# Fitting a minibinder to a phage gp6-like connector protein

A helical surface that mixes exposed hydrocarbon with charged groups poses an awkward chemical problem. A binder has to cover the greasy parts without stripping water from the neighbouring charges and leaving them unpaired. This site on a phage gp6-like head-tail connector protein from Eubacteriales is such a surface, with isoleucines and aromatic rings set among lysine, arginine and glutamate.

Target sequence: MADEKEKTLLDDVKNYLDITWDDPAGDQKIMGMIRRGMAALKGKIGECDFYEETQERALLFDYVMYARAGEIPQFWENYKPDIISLQIARRVDAYAGNQE

Starting design, an 82-residue minibinder: SKKELDKFLEKVEKMINKADTKKQAKEVIKEVRKFAKKNGLSEKKVDDLEKLLANTPDNPDEVDDVLFAIMEVALDLVKAAQ

Folding the sequences together gives this model.
Amino acid sequence: MADEKEKTLLDDVKNYLDITWDDPAGDQKIMGMIRRGMAALKGKIGECDFYEETQERALLFDYVMYARAGEIPQFWENYKPDIISLQIARRVDAYAGNQE
Amino acid sequence: SKKELDKFLEKVEKMINKADTKKQAKEVIKEVRKFAKKNGLSEKKVDDLEKLLANTPDNPDEVDDVLFAIMEVALDLVKAAQ
């Protein structure tokens, strides 16, 4: 189940990056970047859903783009406001649910 | 009050989004500590943030990691204040 979702995610990321050719070694490198990106985003935001059209999924795709360019520190700097906004949204939504 | 909590979070968010240096991160930690004191909350997590920052190189990407942690502590304190 998880492997199938990850393969679909890989294909979607490749499509985002305009990678239309077969390159198994390149695929493994991108999958590694995807896994690192998922772990890093989850560590900062908490729970994430990378398999639905969520903001964290969009961030993951851009994370991989920056990782391929060797610019991961620039990703965190450029997307800091988005990361902070997601941290707030996750916790404020929990507050609203608890107040009911 | 919820309005005071929202104002605190907005201020912290604004400060974090502008911050690139350890000096700026220290100012955010000071604001979070002020909130904890005002609400009679434990300052232990704020002390931990100061230790984390002290061990952090003064460059934007390392400071950003601390800023994300500062936001998490701020949110924990807001939850505790309710």

Every structure and every effect on binding described here is a computer prediction, with no measurement behind it. Each round compares one variant with the reference, meaning the best design so far, beginning with the starting design.

## Round 1: p.Glu13Leu

The substitution p.Glu13Leu, in the binder's helix 1, is predicted to be severely damaging. Glu13 lies against target Ile84 and Ile88, but with leucine the binder cannot be placed reliably. Leucine would seem a natural partner for isoleucines, so these contacts do not explain the loss.

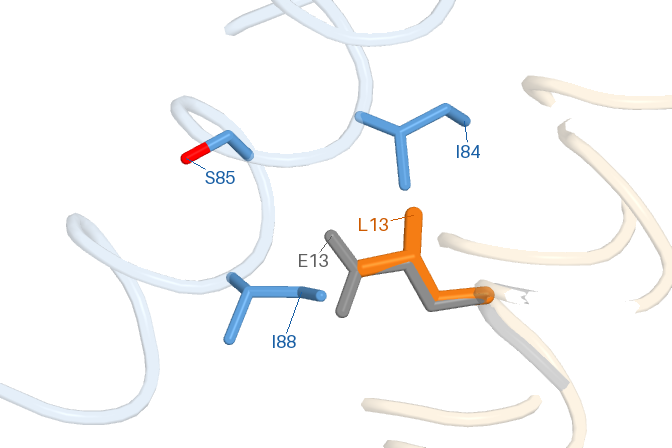
Close-up of p.Glu13Leu laid onto the reference pose, with the old side chain gray, the new one orange, and target Ile84, Ser85 and Ile88 blue. Each close-up shows one of several predicted models, with close polar atoms joined by dashes; some don't hold up in repeat predictions, and the text doesn't count them.

## Round 2: p.Glu72Val

In the binder's helix 4, p.Glu72Val is predicted to be highly damaging. Glu72 makes a hydrogen bond to target Gln87 and a salt bridge with target Arg91. Valine can make neither, and its beta-branched shape suits helices poorly. Either drawback may explain why no dependable complex emerges.

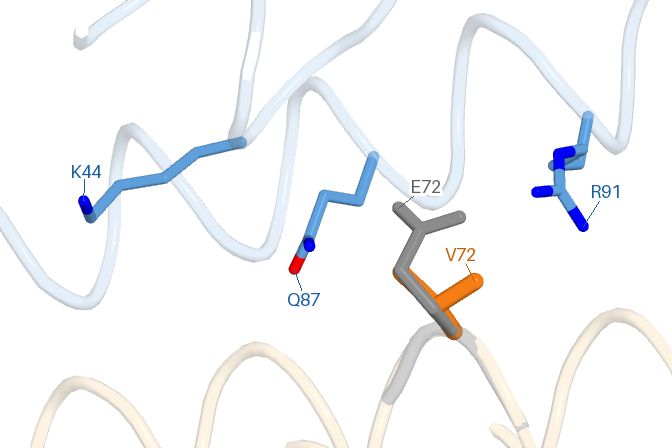
p.Glu72Val overlaid on the reference pose, beside target Lys44, Gln87 and Arg91.

## Round 3: p.Asn17Gly

Removing a helix 1 side chain with p.Asn17Gly is predicted to be very damaging. Binder Asn17 rests on target Pro81, whereas the variant's position is uncertain. Glycine offers nothing to replace that contact, and its flexibility may also loosen the helix.

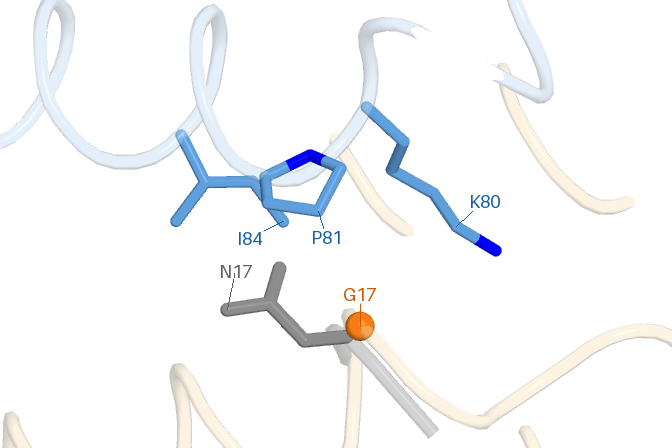
p.Asn17Gly near target Lys80, Pro81 and Ile84.

## Round 4: p.Phe68Tyr

Adding a hydroxyl through p.Phe68Tyr is predicted to be damaging. From helix 4, binder Phe68 nestles among target Lys44, Trp76, Lys80, Ile83 and Ile84, while its backbone hydrogen-bonds to target Gln87. The tyrosine variant has no trustworthy binding mode. A pocket lined by rings, isoleucines and lysine stems probably offers the hydroxyl little in return for the water it gives up.

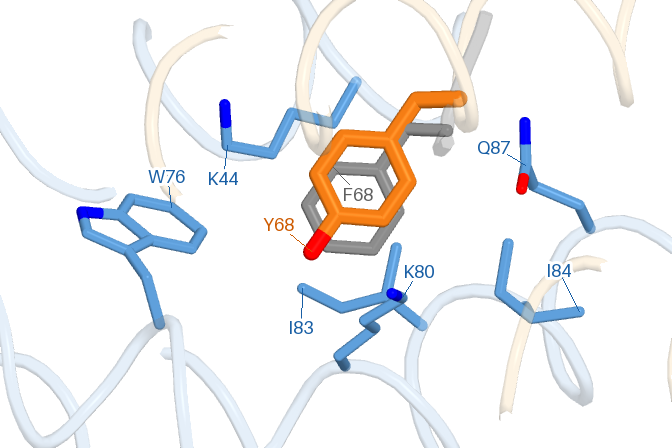
p.Phe68Tyr among target Lys44, Trp76, Lys80, Ile83, Ile84 and Gln87.

## Round 5: p.Leu75Gln

The prediction for p.Leu75Gln, further along helix 4, is strongly damaging. Binder Leu75 sits against target Gln87, Ile88 and Arg91, with a backbone hydrogen bond to target Tyr95. Glutamine leaves the docking in doubt, plausibly because an amide is a poor cover for the isoleucine and the carbon stems around it.

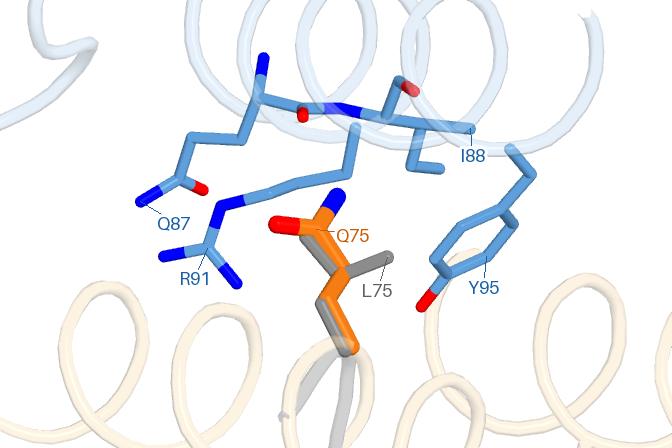
p.Leu75Gln superimposed on the reference pose, with target Gln87, Ile88, Arg91 and Tyr95.

## Round 6: p.Phe68Val

Shrinking the binder's side chain with p.Phe68Val is predicted to be severely damaging. The phenyl ring spans the space from target Trp76 to Ile84, and without it no reliable arrangement appears. Valine is hydrophobic too, but probably much too short to fill that space.

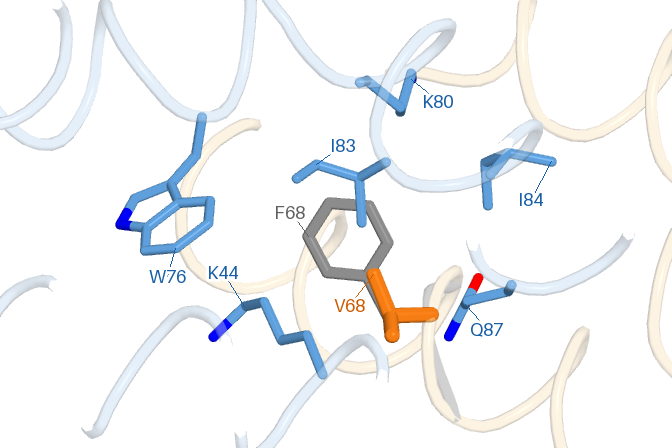
p.Phe68Val laid onto the reference pose, near target Trp76, Lys80, Ile83 and Ile84.

## Round 7: p.Ala19Leu

In the loop after helix 1, p.Ala19Leu is predicted to be highly damaging. Binder Ala19 hydrogen-bonds to target Lys80 through its backbone. Leucine has the same backbone groups, yet the variant cannot be positioned with confidence. Its extra bulk may reshape the loop and pull that bond out of line.

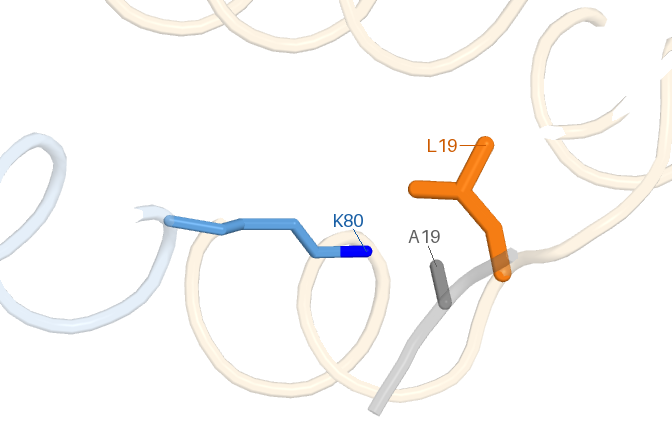
p.Ala19Leu next to target Lys80.

## Round 8: p.Gln82Ala

At the binder's C terminus, p.Gln82Ala is predicted to be tolerated, with essentially no change. Gln82 leans on target Tyr95, which alanine only grazes, and binder Phe68 also loses its contact with target Trp76. The terminal side chain seems to contribute little. With no gain, the starting design remains the reference.

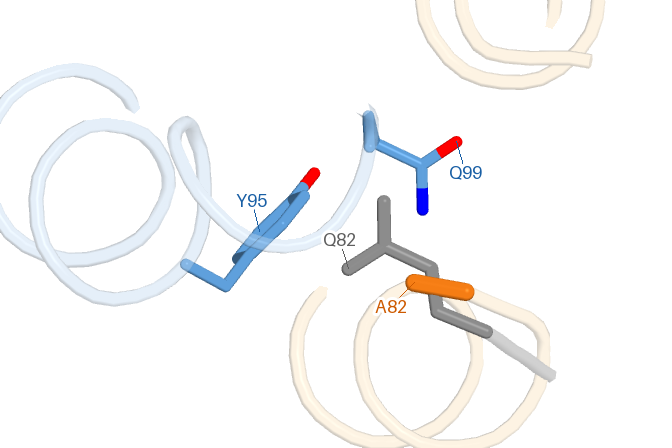
p.Gln82Ala with target Tyr95 and Gln99.

## Round 9: p.Phe68Leu

The substitution p.Phe68Leu is predicted to be very damaging. The ring's contacts in the pocket beside target Trp76 give way to an uncertain complex. Leucine is larger than valine and comfortable in a helix, which suggests that this pocket needs the breadth and flatness of a ring as well as hydrophobicity.

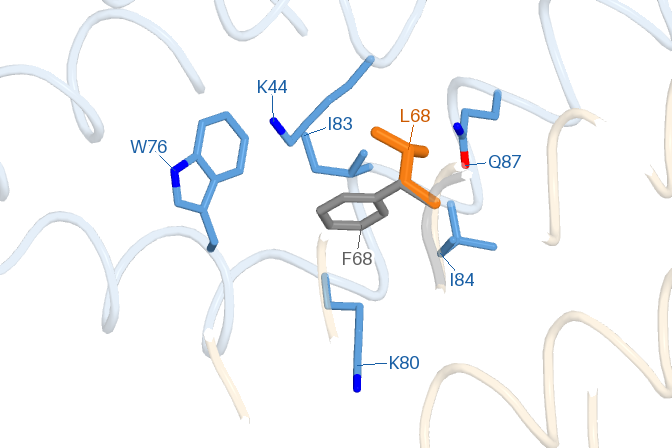
p.Phe68Leu overlaid on the reference pose, amid target Lys44, Trp76, Lys80 and Ile84.

## Round 10: p.Met71Asn

A strongly damaging effect is predicted for p.Met71Asn in helix 4. Binder Met71 stretches across target Ile84, Gln87 and Ile88, while the variant finds no convincing fit. Short, polar asparagine probably cannot mould itself to the isoleucines as a flexible methionine can.

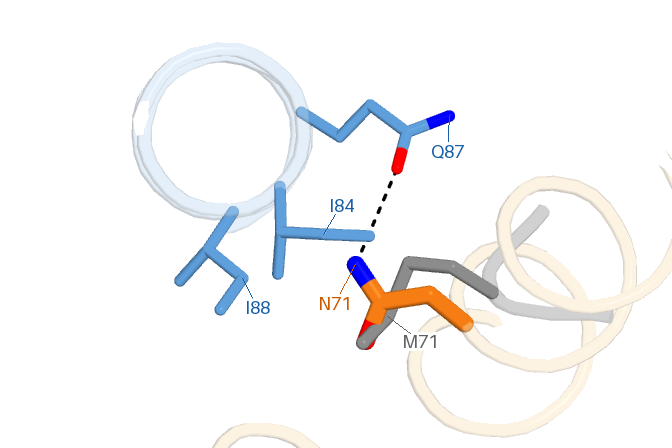
p.Met71Asn facing target Ile84, Gln87 and Ile88.

## Round 11: p.Phe68Gln

Trading the ring for an amide, p.Phe68Gln is predicted to be severely damaging. The packing against target Trp76, Ile83 and Ile84 has no reliably modelled replacement. Glutamine likely combines two drawbacks, underfilling the pocket and bringing polar atoms into it.

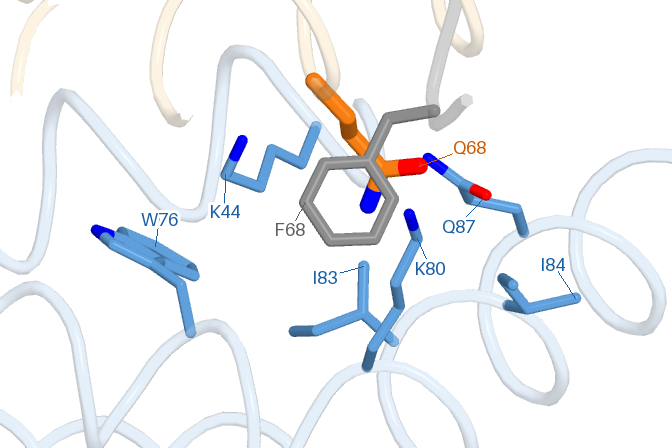
p.Phe68Gln with target Lys44, Trp76, Lys80, Ile83, Ile84 and Gln87.

## Round 12: p.Glu13Tyr

Back in helix 1, p.Glu13Tyr is predicted to be highly damaging. Glutamate fits against target Ile84 and Ile88, but tyrosine, like leucine, leaves the binding mode unresolved. More nonpolar surface is apparently not enough here, and glutamate's slim shape or charged tip may matter.

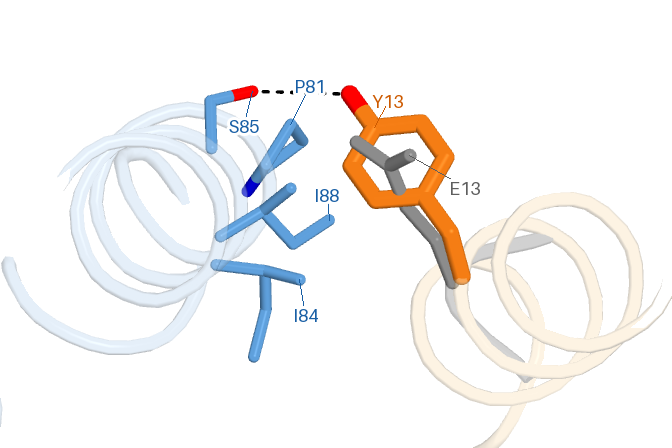
p.Glu13Tyr beside target Pro81, Ile84, Ser85 and Ile88.

## Round 13: p.Asn17Val

With p.Asn17Val, the predicted effect is very damaging. Valine could in principle take over the binder's contact with target Pro81, but no credible complex results. Both valine and glycine fare badly, so the size and polarity of asparagine may be what suits this spot.

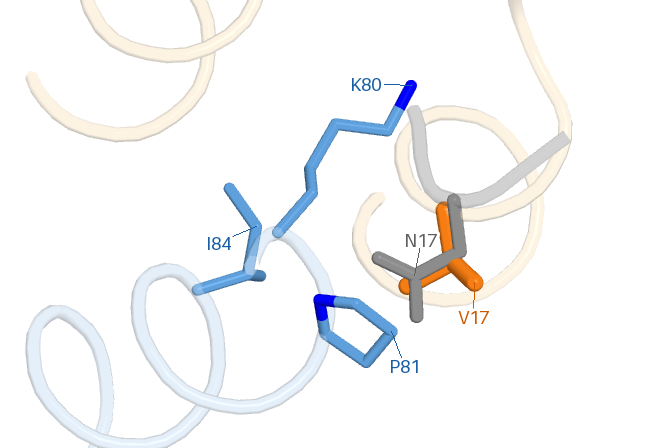
p.Asn17Val alongside target Lys80, Pro81 and Ile84.

## Round 14: p.Glu72Asn

The substitution p.Glu72Asn is predicted to be advantageous, and this variant becomes the reference. Glutamate's hydrogen bond to target Gln87 and salt bridge with target Arg91 are gone. Instead, binder Asn72 hydrogen-bonds to the backbone of target Lys44 while still touching Arg91. Elsewhere, binder Gln82 loses its contact with target Tyr95.

Valine also removes the charge, so neutrality alone cannot account for the gain. The likelier cause is a short amide that can bond to the target's main chain.

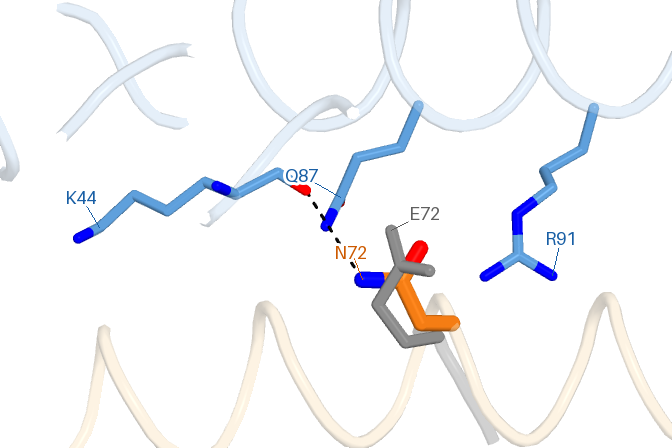
p.Glu72Asn among target Lys44, Gln87 and Arg91.

## Round 15: p.Glu13Val

Against the new reference, p.Glu13Val is predicted to be damaging, and it is not kept. Binder Val13 still touches target Ile84 but no longer reaches target Ile88. Lost reach may matter here, although it would not explain leucine and tyrosine. What all three replacements lack is glutamate's flexible stem ending in a charge.

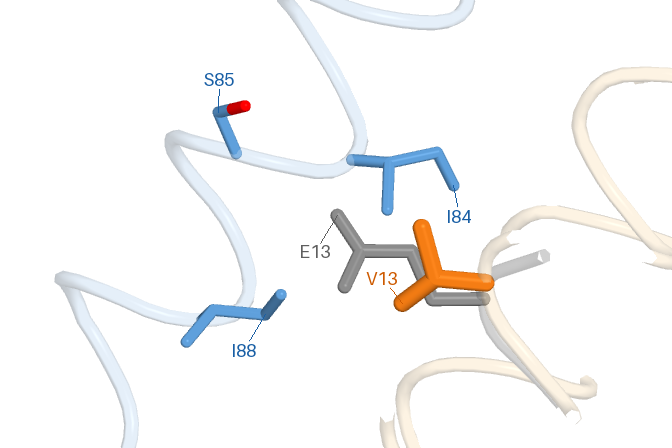
p.Glu13Val opposite target Ile84, Ser85 and Ile88.

## Round 16: p.Asp61Ser

Near the start of helix 4, p.Asp61Ser is predicted to be advantageous and joins Asn72 in the reference. Aspartate and serine both sit against target Pro73, so the contacts do not explain the improvement. One possibility is that removing a negative charge eases the approach to the target's nearby Glu77.

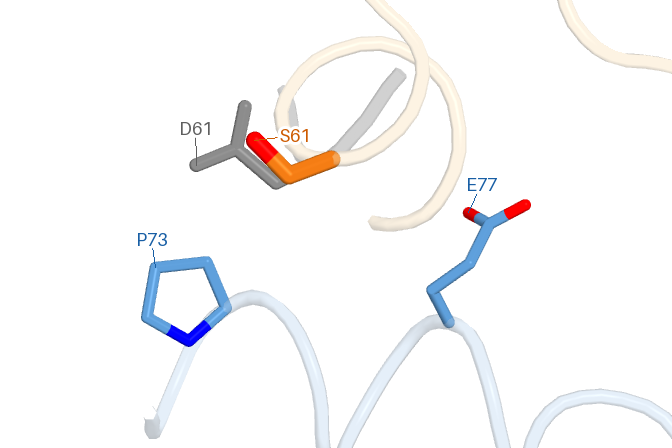
p.Asp61Ser near target Pro73 and Glu77.

## Round 17: p.Asp65Gln

One helical turn along, p.Asp65Gln is predicted to be advantageous and is carried forward. In the outgoing reference, binder Asp65 forms a salt bridge with target Lys44. Gln65 holds that lysine through a hydrogen bond and also lies against target Trp76. Nearby, target Glu77 gains a contact with binder Pro60 and a hydrogen bond to the backbone of binder Ser61.

The longer, neutral side chain appears to keep a polar partner while adding packing, perhaps letting this end of the helix settle closer.

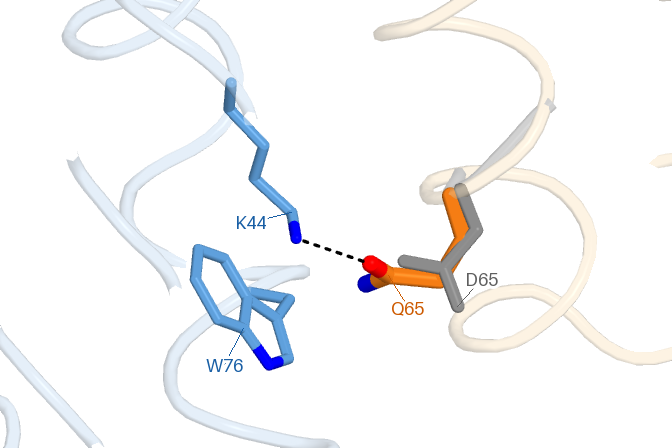
p.Asp65Gln with target Lys44 and Trp76.

## Round 18: p.Leu75Tyr

Enlarging a helix 4 side chain with p.Leu75Tyr is predicted to be severely damaging, so leucine stays. It fits against target Gln87, Ile88 and Arg91, whereas tyrosine leaves the binder without a dependable placement. Taken with the glutamine result, this suggests a niche for a medium-sized, wholly nonpolar residue.

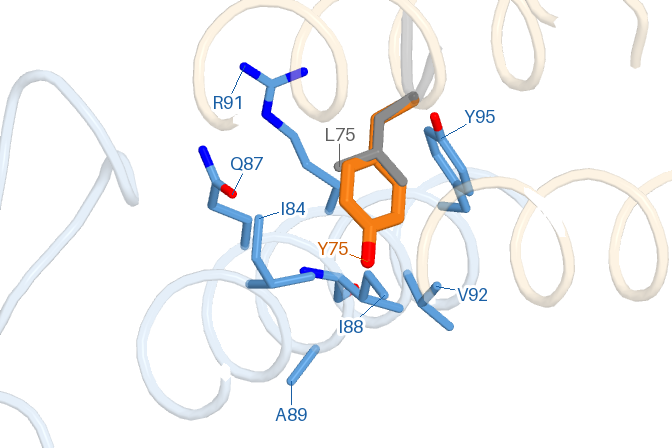
p.Leu75Tyr laid onto the reference pose, with target residues including Gln87, Ile88, Arg91 and Tyr95.

## Round 19: p.Asp6Leu

Early in helix 1, p.Asp6Leu is predicted to be advantageous and enters the reference. Binder Asp6 has no consistent partner on the target, and Leu6 only brushes target Val92 and Tyr95. Binder Glu13, however, now rests against Tyr95 and hydrogen-bonds to it. A hydrogen bond between binder Asn72 and target Gln87, present in the outgoing reference though not in round 14, is lost.

The benefit may be largely indirect. Leucine favors a helix more than aspartate does, and could help helix 1 sit against the target.

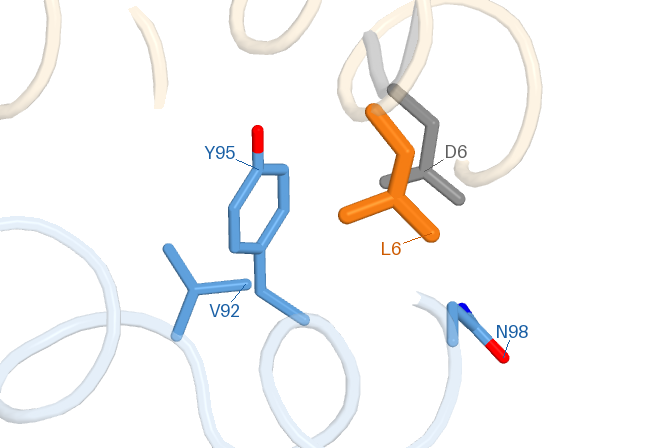
p.Asp6Leu near target Val92, Tyr95 and Asn98.

## The resulting design

The best design overall carries p.Asp6Leu/p.Asp61Ser/p.Asp65Gln/p.Glu72Asn. It is predicted to be far better than the start, and its interface is modelled with confidence.

Final sequence: SKKELLKFLEKVEKMINKADTKKQAKEVIKEVRKFAKKNGLSEKKVDDLEKLLANTPDNPSEVDQVLFAIMNVALDLVKAAQ

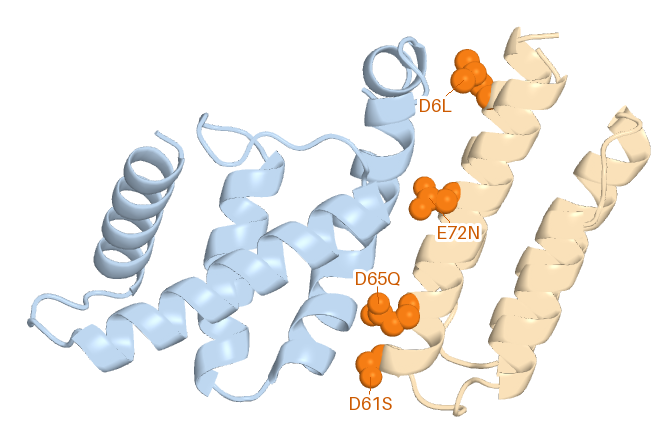
The whole final complex, with the target pale blue, the binder pale orange, and the side chains that differ from the start as orange spheres.

## What this target wants from a binder

The predictions favor a nonpolar ridge on the binder's helix 4. Phe68 fills the pocket between target Trp76 and Ile84, while Met71 and Leu75 continue the cover over target Ile88. Fit appears to matter as much as greasiness: position 68 prefers a plain phenyl ring to smaller or more polar groups, position 71 prefers methionine to a short amide, and position 75 prefers leucine to either glutamine or tyrosine.

Beside that ridge, the predictions favor neutral polar residues over acids at three binder positions: a small serine at 61, a glutamine at 65 that reaches target Lys44 and Trp76, and an asparagine at 72 that bonds to the target's backbone. Acids still have a place, since binder Asp64 and Asp76 keep salt bridges with target Lys80 and Arg91 respectively, although neither is tested by substitution.

On helix 1 and its following loop, the favored residues are leucine at 6, glutamate at 13, asparagine at 17 and a small alanine at 19, whose backbone meets target Lys80. The binder's terminal position 82 seems to matter little. The changes to avoid are those that shrink the ridge or make it polar, glycine at 17, and hydrophobic replacements like those tried at 13, 17, 19 and 72, however inviting the neighbouring target surface looks.